# A minibinder against prephenate dehydratase

A leucine in a target loop is the landmark of this site, with three binder residues gathered around it. The target is prephenate dehydratase from Alteromonadales, and the binder is a 65-residue miniprotein. All structures and binding effects here are computed predictions, with no laboratory measurement behind them.

Target sequence: MLTIATLGPKDTFSDLATKRYIQAIQAKQPVQTADIKYYGTLTQTFQAVGKECQLGVLPIENLSEGYVQVVLDQLLDTKLSVISELLLPIQFSFAGFCEEMSDLTDLYVQFVAHGQCAEFINSLEGVKIHNTQSNIESLVLAKKHGKNAGAIIPQHALAHAQDANIINNDVTNYANNQTRFLVLSETPQARIADKEYKTTLVVNNKQDCPGVLGNIVSAFALQKVNLTSIMSRPTRSQIGNYHFFIDIDGHQEDQHIATALAEIQSSYDVTVIGSYIKALN

Starting binder: SLTLDDLLERLPDAARNGRDGSIRFFDDRAIVHIDLDDDYVLVMEFPKRDGRYTLRRVYINRRSR

Predicted starting complex, target first:
Amino acid sequence: MLTIATLGPKDTFSDLATKRYIQAIQAKQPVQTADIKYYGTLTQTFQAVGKECQLGVLPIENLSEGYVQVVLDQLLDTKLSVISELLLPIQFSFAGFCEEMSDLTDLYVQFVAHGQCAEFINSLEGVKIHNTQSNIESLVLAKKHGKNAGAIIPQHALAHAQDANIINNDVTNYANNQTRFLVLSETPQARIADKEYKTTLVVNNKQDCPGVLGNIVSAFALQKVNLTSIMSRPTRSQIGNYHFFIDIDGHQEDQHIATALAEIQSSYDVTVIGSYIKALN
Amino acid sequence: SLTLDDLLERLPDAARNGRDGSIRFFDDRAIVHIDLDDDYVLVMEFPKRDGRYTLRRVYINRRSR
């Protein structure tokens, strides 16, 4: 029995990501059982790993919003290991309780989803837009309003809108919008031969100097290491000091990566958060 | 059009002003995020051609945090 922490409630993108991770485990170990525990905040979810739960599934990045700062902050001080990543496509659907789109007068949409569906929403004429605090609230309010209303909800939540008269399966404006999740564990995962890996690391500069990022990127480039992401966060301790969270293709035990890290370590503090198998999906 | 070094400089510049920033690299483009405040993020899309980056879209999204 695996116990897995995730951000609740049910039918969120975090819940879907967690269920997909469980399915991937069960595809390899069909008798493996899992229990999902739902938490009210990302901080509570993170802190449950290694206490109430063996694993945690936490969002780290969304292509439309950037990095999830509260999760990054906790990764700085954690003894947890990243053992996997998941990529979850973000798709929103329209569910209309009107008989025709011309009857629509009121649209209910969660405030984040609003921006991700802006092209669709802006195409609507004479429609009052109500921003809500949750996708469930959007659906509930649209149903209460009745035959002149609709909601924007995640595509996977259409199961709760089977009484809608009009469905548009995809009203999302960002091509390939996705949320990246990390799977955290107390126990690091042993390297599996012939798997493609990603490594997440933190680099701290000791002084604010021109070209810090250029030096880091050059060290990776000299070793032909592909860098996929950089996140910069200012520290509170000194002006001009900041953390760089960096994702690279490869495993920290690969010789060319170890060489690049040694070069960077000659000038900067480097901490490897984890090497983990790349998401295929 | 920007060089990679020009693109990278956006992150230290944001950090010196107390703002988080990030760059995500794809084969055909880079996506830059700069935090405006607790609720909003500036998003800049840069198609990549021949090692150079050209700003294509700028928009502001409300974040879920």
């Amino acid at each position: 029995m695996l116990t897995i922490a995730t951000l609740g409630p049910k039918d969120t993108f975090s819940d879907l990501a967690t269920k997909r991770y469980i399915q991937a485990i069960q595809a390899k170990q069909p008798v493996q059982t899992a229990d999902i525990k739902y938490y009210g905040t990302l901080t509570q979810t993170f802190q449950a790993v290694g206490k109430e739960c063996q694993l945690g599934v936490l969002p780290i990045e969304n292509l439309s919003e950037g990095y999830v700062q509260v999760v990054l902050d906790q990764l700085l001080d954690t003894k947890l290991s990243v053992i996997s990543e998941l990529l979850l496509p973000i798709q929103f659907s329209f569910a209309g309780f009107c008989e025709e789109m011309s009857d629509l007068t009121d649209l209910y949409v969660q405030f984040v989803a609003h921006g991700q569906c802006a092209e669709f929403i802006n195409s609507l004429e004479g429609v009052k837009i109500h921003n809500t605090q949750s996708n469930i609230e959007s659906l509930v309010l649209a149903k209460k309003h009745g035959k002149n209303a609709g909601a924007i909800i995640p595509q996977h939540a259409l199961a709760h809108a089977q009484d809608a008269n009009i469905i548009n399966n995809d009203v999302t404006n960002y091509a390939n919008n996705q949320t990246r999740f990390l799977v955290l564990s107390e126990t690091p995962q042993a390297r599996i031969a012939d798997k493609e890996y990603k490594t997440t690391l933190v680099v701290n500069n000791k002084q604010d100097c021109p070209g810090v990022l250029g030096n880091i990127v050059s060290a990776f480039a000299l070793q032909k290491v592909n860098l996929t992401s950089i996140m910069s966060r200012p520290t509170r301790s000194q002006i001009g000091n900041y953390h760089f969270f960096i994702d690279i293709d490869g495993h920290q035990e690969d010789q060319h990566i170890a060489t690049a890290l040694a070069e960077i370590q000659s000038s900067y503090d480097v901490t490897v958060i984890g090497s983990y198998i790349k998401a295929l999906n | 059009s920007l060089t990679l070094d020009d693109l990278l400089e956006r992150l230290p510049d944001a950090a010196r002003n107390g703002r988080d920033g990030s760059i995500r690299f794809f084969d055909d483009r880079a996506i830059v995020h700069i935090d405006l405040d607790d609720d909003y993020v500036l998003v800049m899309e840069f198609p990549k051609r021949d090692g150079r980056y050209t700003l294509r879209r700028v928009y502001i999204n409300r974040r879920s945090r």

The landmark is target L63. Nearby, the binder's first strand pairs with the target strand running from T228 to S232, while its helix lies against target L213, V217 and Y242. Each round modifies the running best, initially the starting binder.

## The helix and the paired strand

Q: Before we order A15->G + I31->V, is it predicted to hurt binding?

A: Yes, predicted binding suffers. Binder A15 rests on target Y242, which glycine only grazes, while position 31 keeps touching target L63. Losing a methyl group and loosening the helix may be the cost, though neither substitution is tested alone.

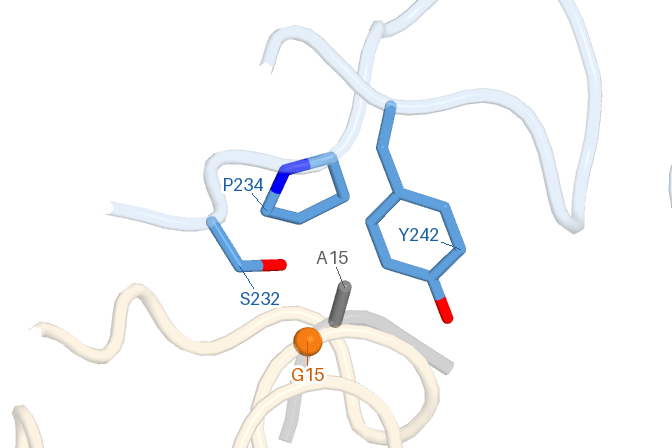
A15->G beside target S232, P234 and Y242, with the old side chain gray, the new orange and the target blue. Throughout, dashed lines are the polar contacts of just the one model drawn; some don't hold up in repeat predictions, and the text doesn't count them.

Q: Is F25->L + R63->Y harmful or helpful to the modelled complex?

A: Very harmful. Binder F25 lay against target L227, T228 and I230, and binder R63 against target E65. The variant cannot be placed reliably, so we have no new contacts to read.

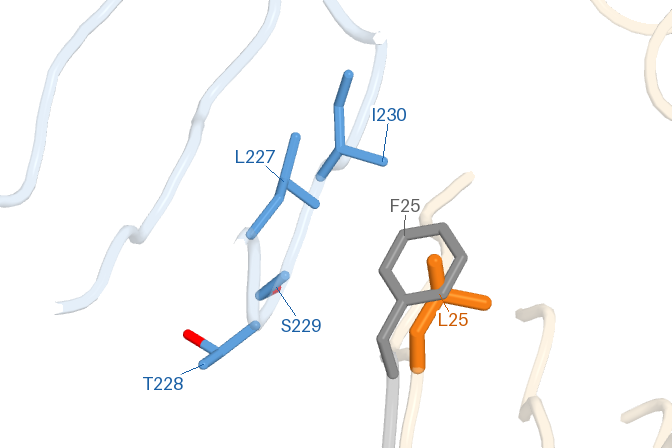
F25->L near target L227, T228, S229 and I230.

Q: Would G21->Q + F25->N give us a better predicted binder?

A: No, a far worse one, again without a dependable structure. Both positions made backbone hydrogen bonds, to target S232 and T228 respectively. Polar asparagine may suit the ring's greasy surroundings poorly, but glutamine's added bulk could also matter.

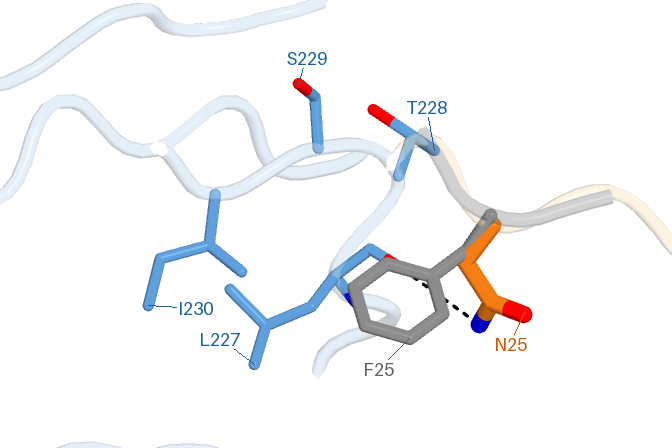
F25->N with target L227 through I230.

Q: True or false: I23->V + R24->S is predicted to favor binding.

A: False; it is strongly disfavored, and its placement is uncertain. Binder I23 paired with the backbone of target I230, and R24 formed a salt bridge with target E61, which uncharged serine cannot supply.

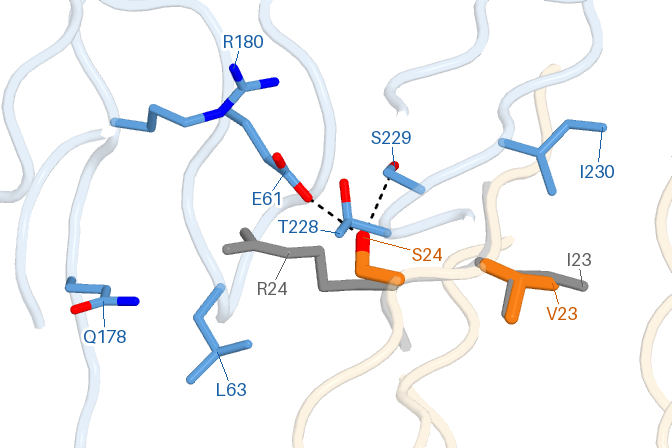
R24->S and I23->V among target E61, L63, S229 and I230.

Q: Should we expect L8->T + R29->T to hurt binding?

A: Yes, the prediction worsens. Binder L8 covered target L213 and V217; threonine reaches only L213. Position 29 has no lasting target contact either way, so reduced hydrophobic coverage is a plausible cause, despite new contacts elsewhere.

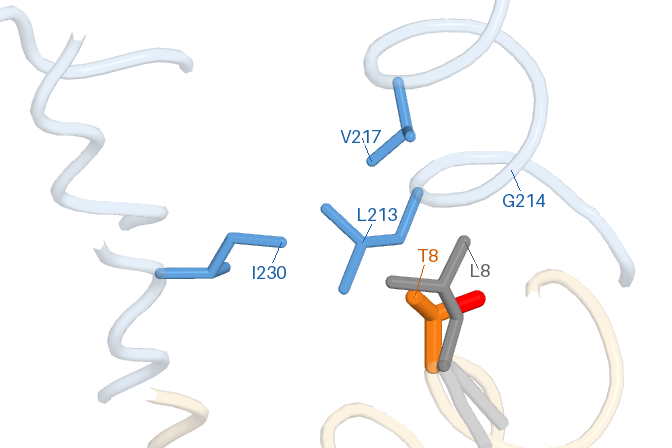
L8->T facing target L213, G214, V217 and I230.

Q: Does L11->M + R24->M harm or help in the model?

A: It harms greatly, leaving no trustworthy binding arrangement. Binder L11 touched target L213 and I230. Methionine keeps that position greasy, but at 24 it removes the charge that paired with target E61.

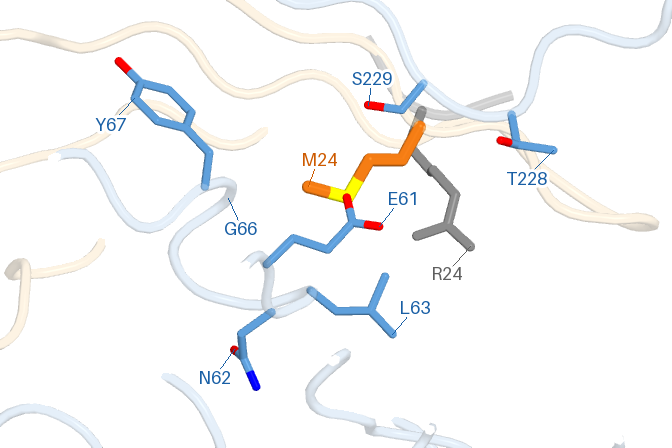
R24->M near target E61, L63, Y67 and S229.

Q: Would ordering P12->K + I31->V buy a better predicted binder?

A: Yes, and it becomes the running best. Binder P12 leaned on target L213, whereas lysine just brushes target P210; position 31 still meets target L63. These contacts hardly explain the gain. Removing proline may steady the helix, but valine's share is unknown.

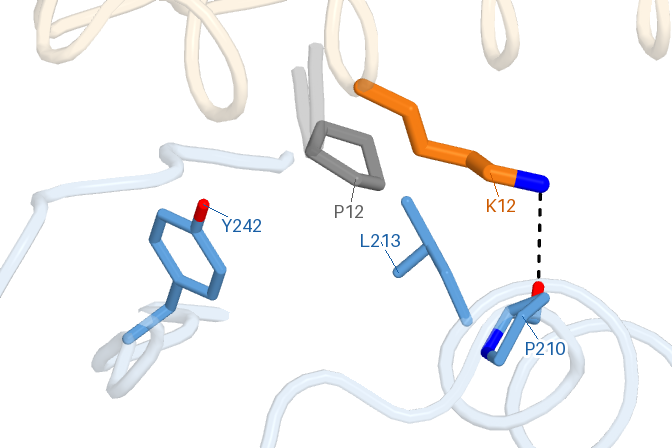
P12->K beside target P210, L213 and Y242.

## Across the binder's sheet

Q: True or false: the model favors F26->S + V43->H over the running best.

A: False; predicted binding is about the same, and the pair is left behind. Position 26 gives up target L63, while 43 trades a faint touch on target L63 and S64 for contact with target Y174. Loss and gain may cancel.

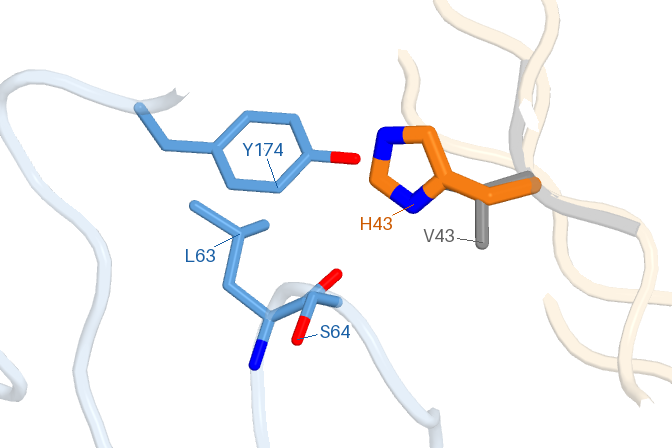
V43->H with target L63, S64 and Y174.

Q: Before V41->A + E45->R goes on the order sheet, does it hurt predicted binding?

A: Yes. Position 41 loses target E65, and 45 loses its light touch on target Y174. Binder V31 and H33 also stop pressing against target L63, suggesting a looser fit across the sheet.

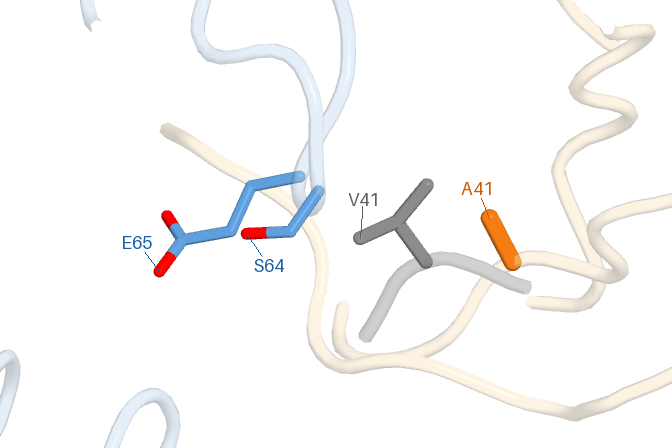
V41->A near target S64 and E65.

Q: Is A15->V + F25->H computed to be harmful or helpful?

A: Severely harmful, with no reliable placement. Valine might crowd target Y242, where alanine fitted. Histidine keeps a ring at 25 but is more polar than the phenylalanine that lay on target T228 and I230.

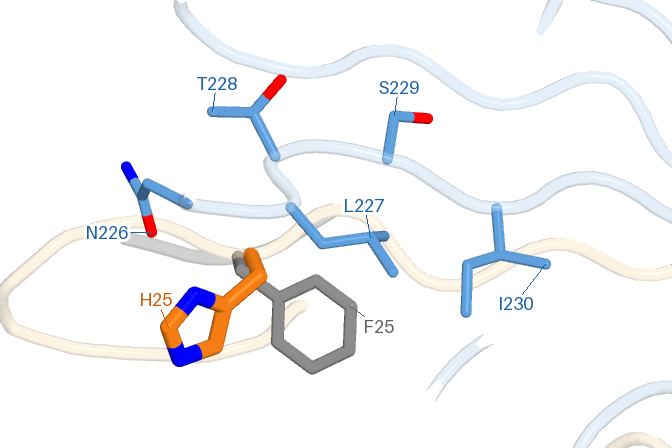
F25->H alongside target N226 through I230.

Q: Would G21->S + Y59->F give a better binder in the prediction?

A: Yes, and both substitutions join the running best. Serine preserves the backbone bond to target S232. Position 59, which touched target N173, now meets target Y174 too. Better ring contact or a stiffer strand could be responsible.

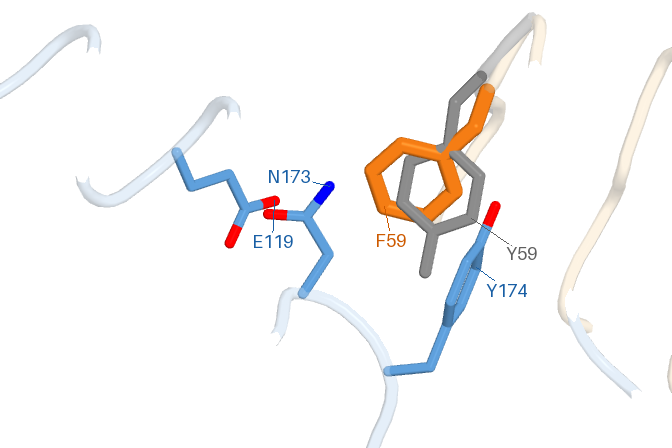
Y59->F beside target E119, N173 and Y174.

Q: True or false: F59->W + N61->M should favor binding in the model.

A: False; it fares far worse. Tryptophan keeps target Y174 but loses N173. Binder N61 hydrogen-bonded to target Y174 and the backbone of target S64, whereas methionine merely rests against target S64 and Q116. The missing bonds are a likely cost, though the larger ring may contribute.

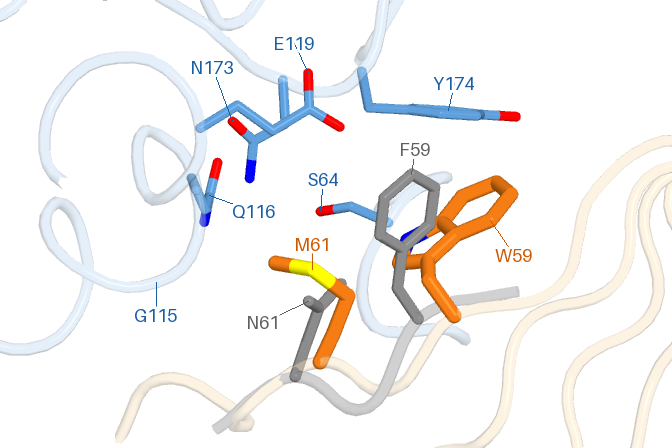
N61->M and F59->W among target S64, Q116, N173 and Y174.

## Arginines around the interface

Q: Do we expect L4->M + R24->Y to hurt binding?

A: Yes, predicted binding drops. Position 4 loses its faint touch on target V217. Tyrosine spreads over target E61, L63, Y67 and S229 but gives up the E61 salt bridge, which broader contact apparently may not repay.

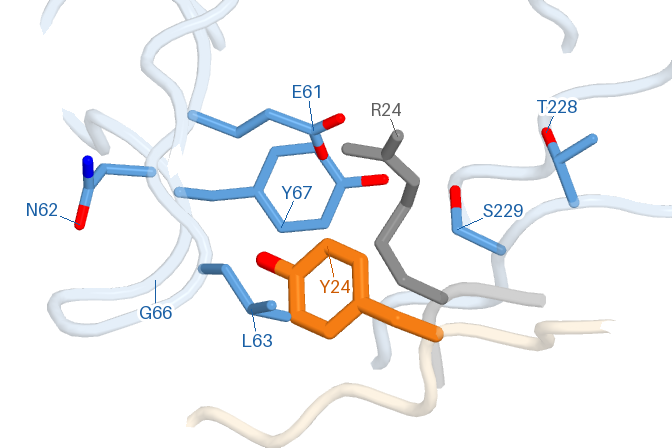
R24->Y against target E61, L63, Y67 and S229.

Q: Is R62->K harmful or helpful to the predicted complex?

A: Neither; it is roughly neutral, so arginine stays. Both side chains lie against target F111, suggesting that either long, positive residue serves.

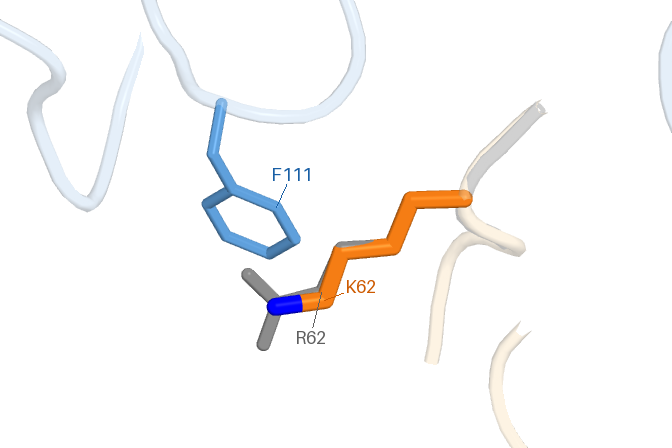
R62->K next to target F111.

Q: Would ordering R65->F get us a better predicted binder?

A: Yes, and it is kept. The binder's terminal arginine had no stable target contact; phenylalanine settles against target L42, P59 and V68. This lone substitution earns the credit, probably by covering that hydrophobic patch, even though binder R16 loses its salt bridge with target D208.

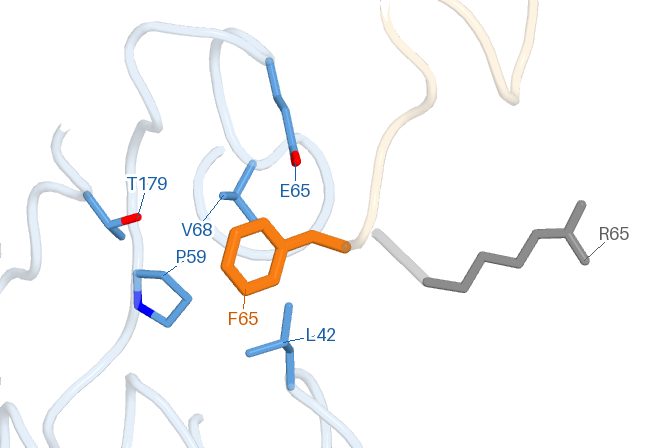
R65->F near target L42, P59 and V68, with the old binder overlaid on the new pose.

## What this target wants

The overall best carries P12->K + G21->S + I31->V + Y59->F + R65->F. Its predicted binding is far better than the start's, and its interface is modelled confidently.

Final binder: SLTLDDLLERLKDAARNGRDSSIRFFDDRAVVHIDLDDDYVLVMEFPKRDGRYTLRRVFINRRSF

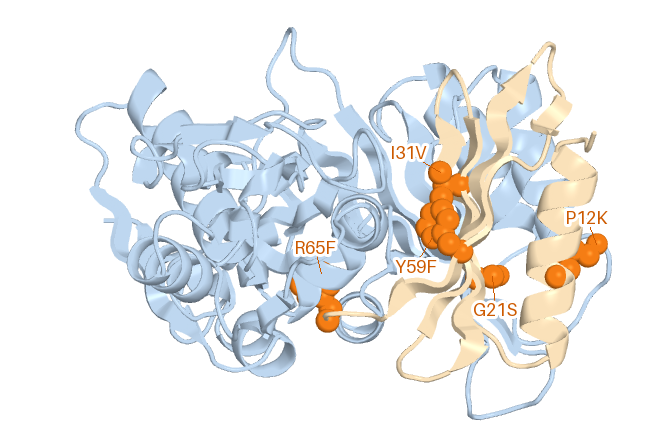
The final complex, with the target pale blue, the binder pale orange and changed side chains as orange spheres.

The predictions favor preserving the backbone pairing from binder positions 21, 23 and 25 to target S232, I230 and T228. Along that strand they favor arginine at 24, facing target E61, and phenylalanine at 25. Every replacement tried at 24 or 25 fared worse, although always alongside another substitution.

On the binder's helix, they favor leucines at 8 and 11 over the target's hydrophobic surface, a small alanine at 15 and, tentatively, lysine over proline at 12. Across the sheet, they favor valines at 31 and 41 against target L63 and E65, phenylalanine at 59 against target Y174, and a hydrogen-bonding asparagine at 61. The clearest single gain is a hydrophobic ring at 65, on target L42, P59 and V68.

The models discourage shrinking binder side chains at 8, 15 or 41, removing the charge at 24, and trading the polar bonds at 61 for greasy contact. Since these lessons come from paired substitutions, each remains an inference.